Target, chemotaxis protein CheX from Synergistales: MELRETVPIAVKETLAMFNLSAQDAGEMEQGSLTSANQVNVLIGLTEGLRGNLMIGLSRSLAMTIASGMMGGMEVKEMDVMARSAIGELGNLVSASAVLKMEREETIQISPPTVAIGDRMFLMISRAPSTVIQFQVGSERLAIRFALE

Starting minibinder: SILEDPNFLALAVFKNANGKIVAVPVFKELDEKGEEIDVSIVTGGYPAKQTDETIDGFTVYDLQLDEDEYDLLINEAEDKAKLVRLN

Predicted complex (target, then binder):
Amino acid sequence: MELRETVPIAVKETLAMFNLSAQDAGEMEQGSLTSANQVNVLIGLTEGLRGNLMIGLSRSLAMTIASGMMGGMEVKEMDVMARSAIGELGNLVSASAVLKMEREETIQISPPTVAIGDRMFLMISRAPSTVIQFQVGSERLAIRFALE
Amino acid sequence: SILEDPNFLALAVFKNANGKIVAVPVFKELDEKGEEIDVSIVTGGYPAKQTDETIDGFTVYDLQLDEDEYDLLINEAEDKAKLVRLN
């Protein structure tokens, strides 16, 4: 399976661990410099498969997921612990997605970087990126990736 | 080119708290020797000015754009997006 096919499965399975249901909301290609979400997790694919991957979500959804990852602890802002939890979300989703590709070589991923801001743009590749969008309750989540 | 650097992760562009339009190259690991980073690809070749500021150890570049130029950059990025149902 290709990454385009494994990402939706990985997202849905990972969010289900935190009692969240993701619904497909479209797939598109975007230019190299694209509008970012409020909270973004950046992950490099470094061995076995080369490229970059980003998870974008609203601040509200990020806090909800972080709370679930911390055993239901209330999250009022994207503090150090909440950012760490969202970084781990990135690890879980990306690791699951690449594992489901069933490649003979082990695919390595980088440590996650969390970028938070309003009216932010991100470029993860010179080439246009694939964007897969999901509806999670009233919120949106997007996976963006570009392979070398 | 920065985009061919295996340590490159992303280029983030945003308006900072002082109202300046900045670019921050983000790497998989911190690179203390990456001081000659060309971020002008975002501005179509306009020179960016390295600042003394860092965010999480990543160098901040002033793109030297005004609000109208930044709005044009935003509009160009969004114009290339389209929804495609692939299945």
């Amino acid at each position: 399976m290709e990454l385009r096919e494994t990402v939706p499965i990985a997202v849905k399975e990972t969010l289900a661990m935190f009692n969240l249901s993701a619904q497909d909301a479209g797939e598109m290609e975007q230019g190299s410099l694209t509008s970012a979400n409020q909270v973004n997790v950046l992950i490099g694919l470094t061995e076995g498969l080369r490229g970059n991957l980003m998870i974008g979500l609203s601040r509200s959804l990020a806090m909800t997921i972080a709370s679930g990852m911390m055993g239901g602890m209330e999250v009022k802002e994207m503090d150090v612990m909440a950012r760490s939890a969202i970084g781990e979300l990135g690890n879980l989703v990306s690791a699951s997605a690449v594992l489901k590709m069933e490649r003979e070589e082990t695919i390595q991923i980088s440590p996650p970087t969390v970028a938070i801001g309003d009216r932010m743009f991100l470029m993860i590749s010179r080439a246009p990126s694939t964007v897969i969008q999901f509806q999670v309750g009233s919120e949106r989540l997007a996976i963006r990736f570009a392979l070398e | 080119s920065i985009l061919e650097d295996p340590n490159f992760l992303a280029l983030a562009v945003f308006k900072n708290a002082n109202g300046k339009i900045v670019a921050v190259p983000v790497f998989k690991e911190l690179d203390e020797k990456g001081e000659e980073i060309d971020v002008s690809i975002v501005t179509g070749g306009y020179p960016a000015k390295q600042t003394d500021e860092t965010i999480d150890g990543f160098t901040v570049y002033d793109l030297q754009l005004d609000e109208d130029e930044y709005d044009l950059l935003i509009n160009e990025a969004e114009d290339k997006a389209k929804l495609v149902r692939l299945n």

All structures and outcomes were computed rather than measured, with each edit's effect taken from a comparison of scores for the predicted interfaces.

## Trial 1: L9→G

The L9→G edit ranked about level with the starting design and was not kept. In the binder's first strand, L9 had rested against target L42, I43 and N52. Glycine gave up that packing but retained the backbone hydrogen bond to target N52, suggesting that the side chain was dispensable.

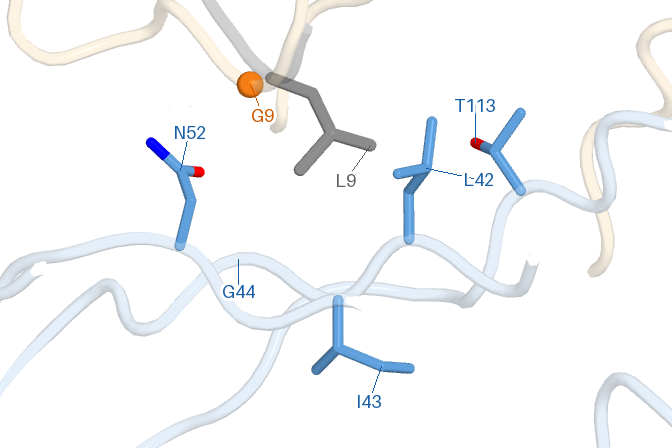
L9→G with target L42, I43, G44, N52 and T113, showing the old side chain in gray, the new in orange and target residues in blue. The close-ups each come from a single predicted structure, whose polar contacts are dashed; some don't hold up in repeat predictions, and the text doesn't count them.

## Trial 2: A10→N

A10→N ranked far worse. This first-strand alanine had sat against target L42 and I124, and with asparagine the binder could not be placed confidently. A larger, polar side chain probably suited this hydrophobic patch poorly.

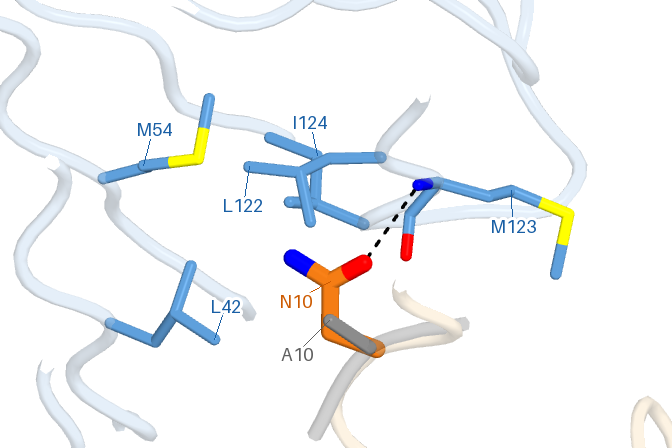
A10→N with target L42, M54, L122, M123 and I124.

## Trial 3: L11→Y

The L11→Y variant was inferior by the score. Binder L11 had formed a backbone hydrogen bond with target M123, whereas tyrosine left the binding mode uncertain. Tyrosine offers the same backbone groups, so its bulky ring may have disturbed the strand pairing indirectly.

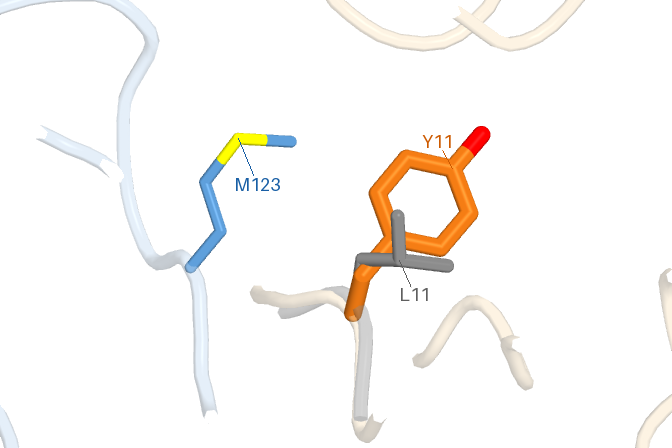
L11→Y beside target M123.

## Trial 4: E36→V

E36→V ranked better, and this variant became the working design. Neither residue at this third-strand position made a consistent target contact, so contacts did not explain the gain. Valine's preference for strands may have contributed.

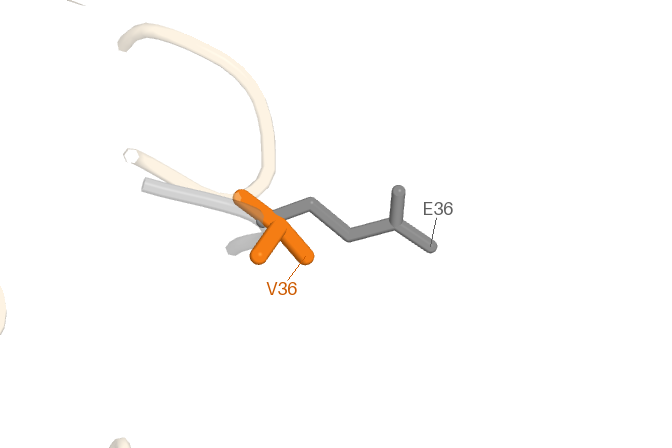
E36→V, with no target residue close enough to draw.

## Trial 5: V39→I

With V39→I, the binder ranked far below the working design. This loop position had no steady target contact before or after. A backbone hydrogen bond between binder K82 and target E29 disappeared, but its link to so small an edit was unclear.

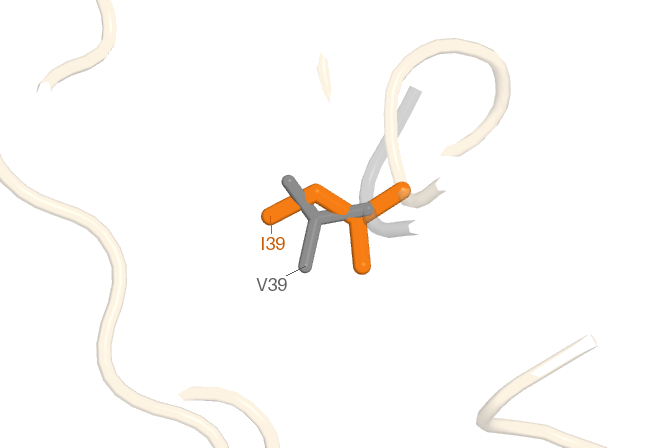
V39→I, with no target residue within drawing range.

## Trial 6: E29→Q

The binder edit E29→Q was predicted to be very harmful. It removed a negative charge from a loop, but neither side chain engaged the target consistently, leaving the drop unexplained.

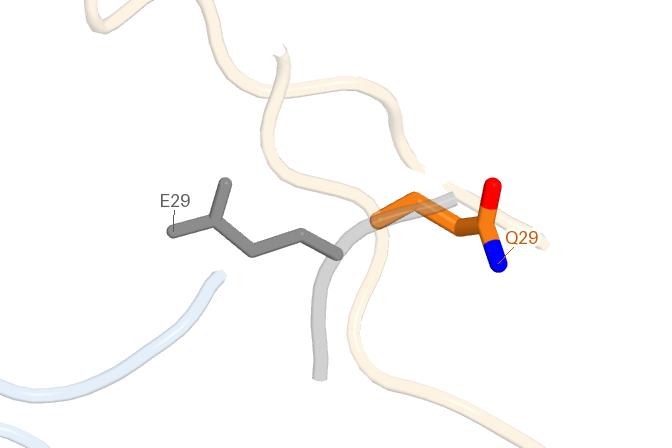
E29→Q, with the target too distant to draw.

## Trial 7: F8→V

F8→V was far inferior by the score. In the loop before the binder's first strand, F8 had lain against target I124 and made a backbone hydrogen bond to target N52. No reliable placement emerged with valine, whose short, branched side chain probably could not replace the ring's broad surface.

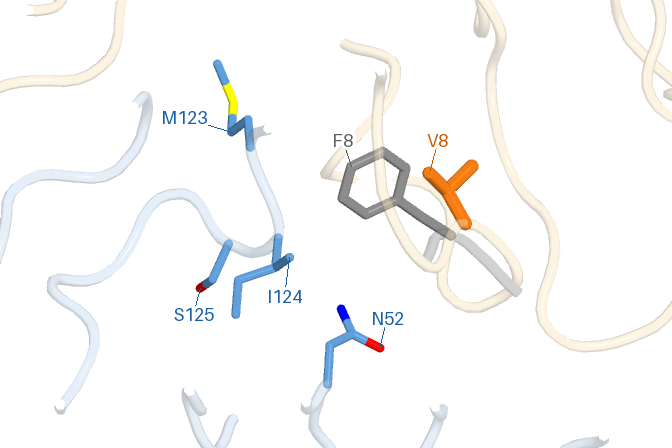
F8→V with target N52, M123, I124 and S125.

## Trial 8: A77→N

A77→N ranked far better and joined E36→V in the working design. The loop alanine had touched target L33, while asparagine had no steady target partner, and the binder shifted position.

Binder P6 gained a backbone hydrogen bond to target R50, and binder E35 paired its backbone with that of target V114. Binder F8 moved from target I124 to M123, while binder L3 and K28 lost their packing with target R126 and S110, respectively. The benefit probably came from this rearrangement.

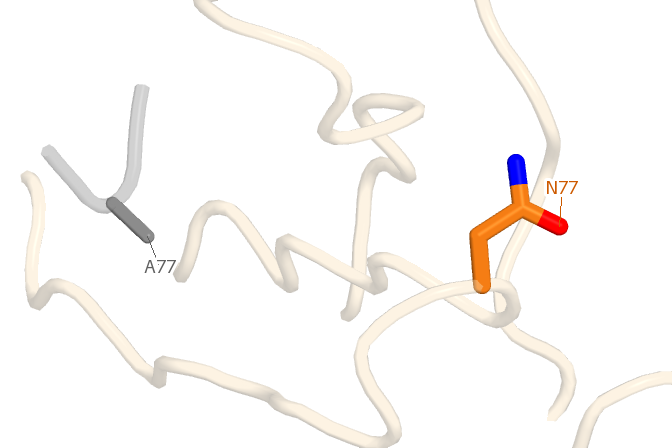
A77→N, with the old binder laid onto the new pose and no target residue near enough to draw.

## Trial 9: E69→V

E69→V ranked worse than the new working design. This fifth-strand position lacked steady target contact in either form. Elsewhere, several packing contacts were exchanged, and binder E35 lost its backbone bond to target V114, which may account for the decline.

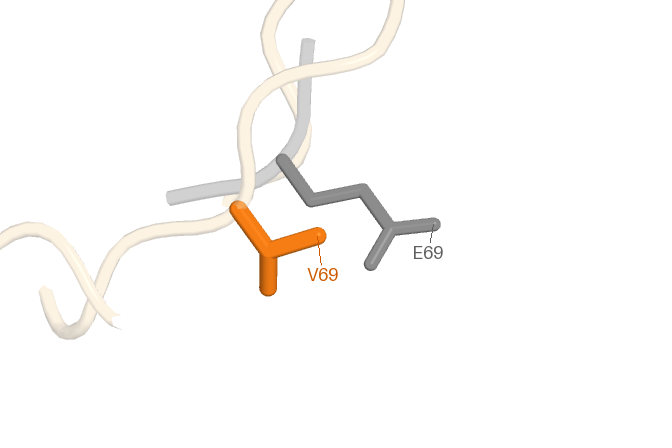
E69→V, with no target residue in drawing range.

## Trial 10: A81→I

The prediction for A81→I was strongly harmful. In the binder's sixth strand, alanine had nestled against target L33 and F121. Isoleucine held neither contact, the binder moved, and binder D79 and L83 lost their respective contacts with target S35 and M123. The site apparently lacked room for a branched side chain, even a hydrophobic one.

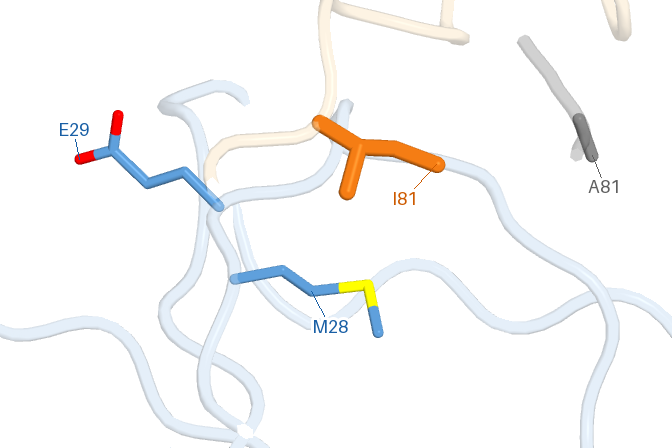
A81→I with target M28 and E29, the old binder laid onto the new pose.

## Trial 11: E29→Q

Repeated with A77→N present, E29→Q left the ranking about unchanged and was not kept. Glutamate had grazed target S110 and P111, while glutamine settled against P111. The contrast with trial 6 showed that an edit's predicted cost could depend on the rest of the design.

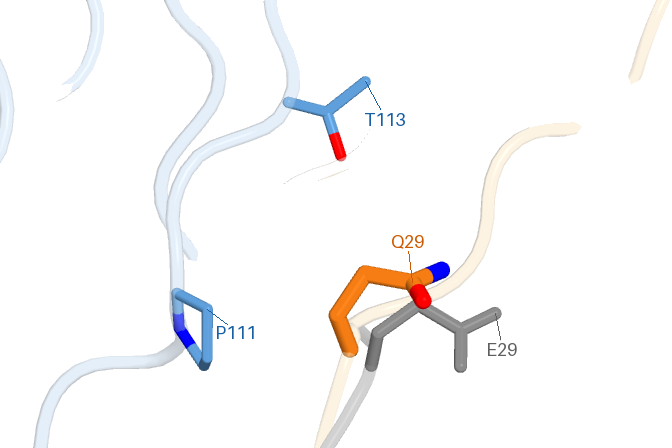
E29→Q with target P111 and T113.

## Trial 12: L11→R

L11→R ranked far worse. Binder L11 by now met target M123 through both packing and a backbone hydrogen bond, and arginine yielded no dependable binding mode. Together with the tyrosine result, this suggested a need for a nonpolar side chain of moderate size.

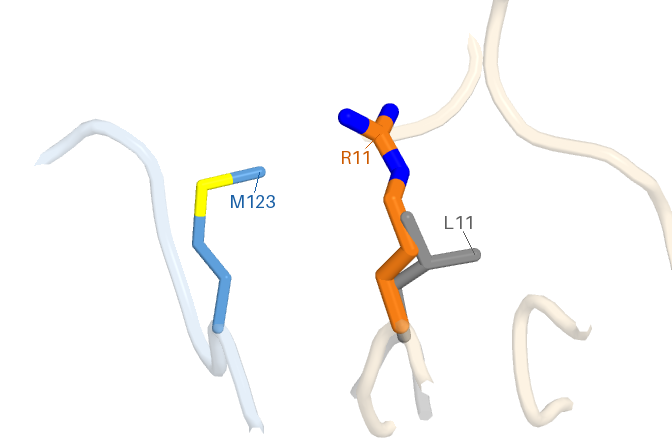
L11→R beside target M123.

## Trial 13: V39→I

On the current working design, V39→I was predicted to be harmless, but it offered no gain and was not kept. Both residues formed a backbone hydrogen bond with target I116 and lay against target G117 and M120. Unlike in trial 5, the loop now sat at the interface, apparently with room for an extra carbon.

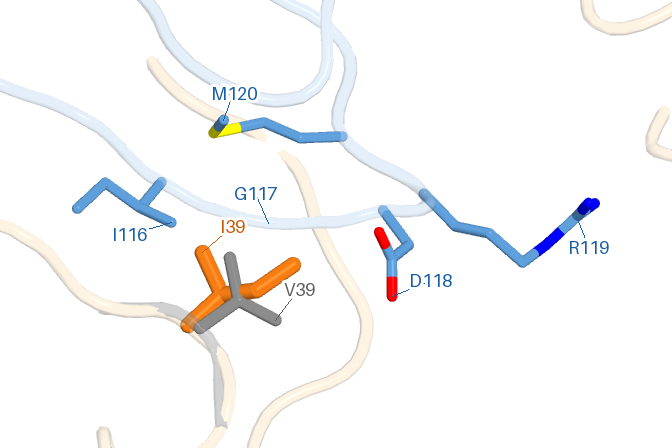
V39→I with target I116, G117, D118, R119 and M120.

## Trial 14: E32→G

E32→G scored much like the working design, which stayed as it was. Both loop residues only brushed target P111, so the acidic side chain seemed to contribute little.

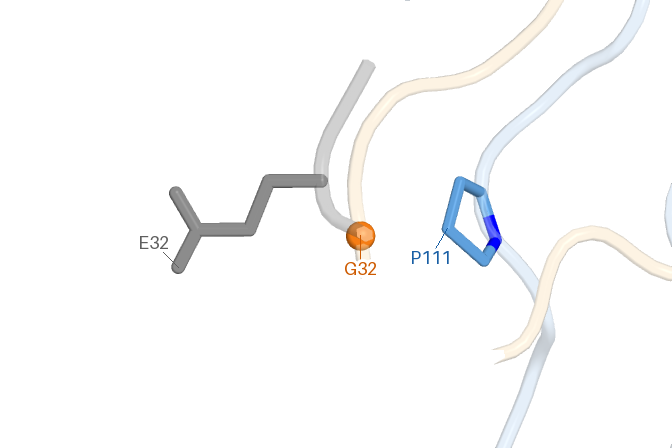
E32→G beside target P111.

## Trial 15: K33→V

K33→V was neutral by the score and was not carried forward. Lysine and valine alike made only glancing contact with target P111, suggesting that this loop position was too peripheral to profit from a hydrophobic side chain.

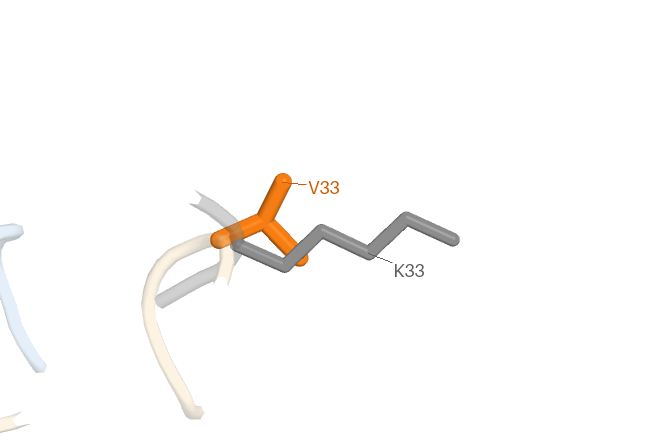
K33→V, with no target residue close enough to show.

## Trial 16: A12→L

A12→L was predicted to be very harmful. The first-strand alanine had skimmed target M120, F121 and L122, and leucine pressed more fully against M120 and L122. Among other changes, however, binder P6 lost its bond to target R50 and binder V13 left target L33. The extra bulk may have improved local packing while unseating the strand.

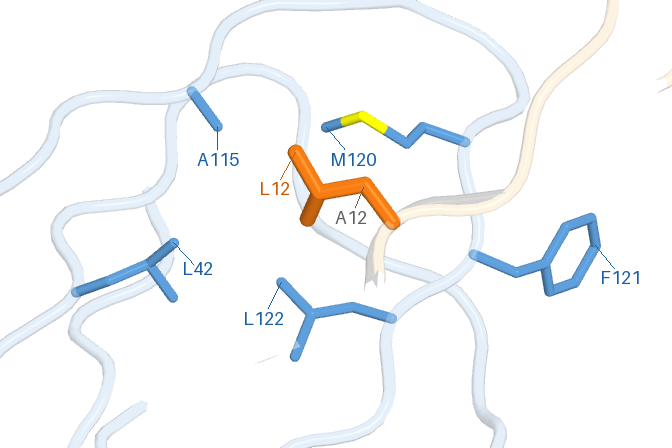
A12→L with target L42, A115, M120, F121 and L122.

## Trial 17: K80→W

The K80→W variant was far inferior by the score. The sixth-strand lysine had scarcely reached target F121, whereas tryptophan lay against target Q30 in a shifted complex. Binder P6 lost its bond to target R50, and binder F8 left target M123. These losses probably outweighed both the new contacts and the separation of like charges on binder K28 and target R50.

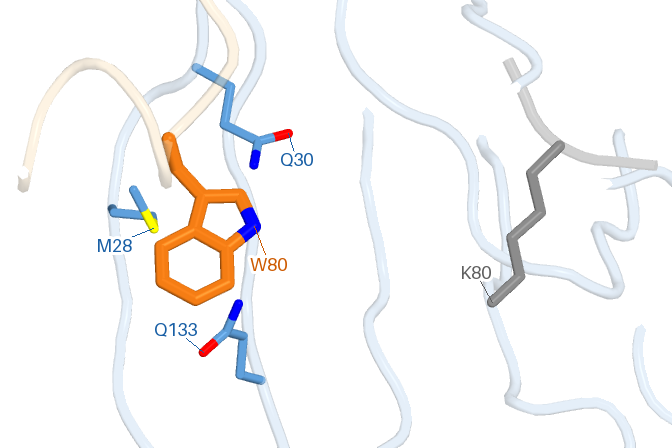
K80→W with target M28, Q30 and Q133, the old binder laid onto the new pose.

## Trial 18: L9→W

L9→W ranked far worse. Leucine had fitted against target L42, I43 and N52, but tryptophan left the binder's position unresolved. Since glycine had been tolerated in the starting design, excess bulk was a likelier cause than the loss of leucine's packing.

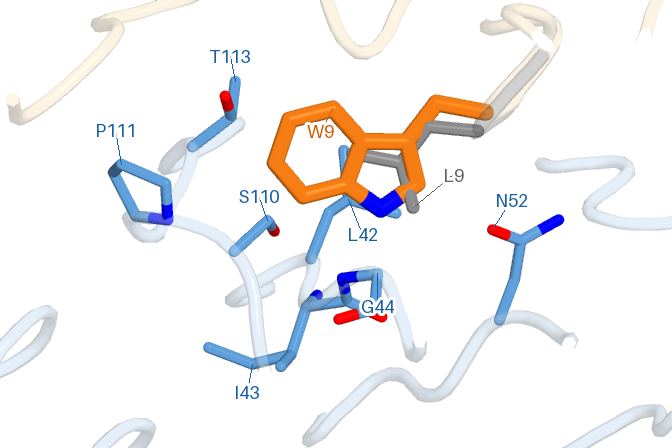
L9→W with target L42, I43, G44, N52, S110, P111 and T113.

## Final design

The best design carried E36→V and A77→N and ranked far better than the start, with a confidently predicted interface.

Final sequence: SILEDPNFLALAVFKNANGKIVAVPVFKELDEKGEVIDVSIVTGGYPAKQTDETIDGFTVYDLQLDEDEYDLLINENEDKAKLVRLN

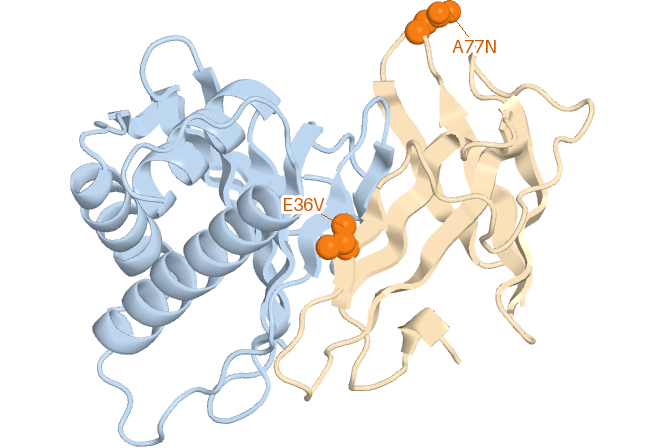
The final complex, with the target pale blue, the binder pale orange and the side chains from E36→V and A77→N as orange spheres.

## What the predictions favored

The predictions favored backbone pairing with CheX strands, supported by closely fitted hydrophobic side chains. Binder L11 and V13 paired with target M123 and F121, while binder E35, I37 and V39 paired along target V114 and I116. Valine at binder position 36 and asparagine at 77 were preferred, probably for indirect reasons.

Among the binder side chains tried, the predictions favored an aromatic ring at position 8 and leucine at 11, both against target M123. They favored small alanines at binder positions 10, near target L42; 12, near target M120 and L122; and 81, against target L33 and F121. Binder position 9 accepted leucine or glycine. With A77→N present, binder loop positions 29, 32, 33 and 39 tolerated their edits without benefit.

The main thing to avoid was added bulk at binder positions 9 to 12, 80 and 81, where every larger side chain tried ranked worse, whether polar or hydrophobic. Shrinking binder F8 to valine was also disfavored, as was E69→V away from the interface.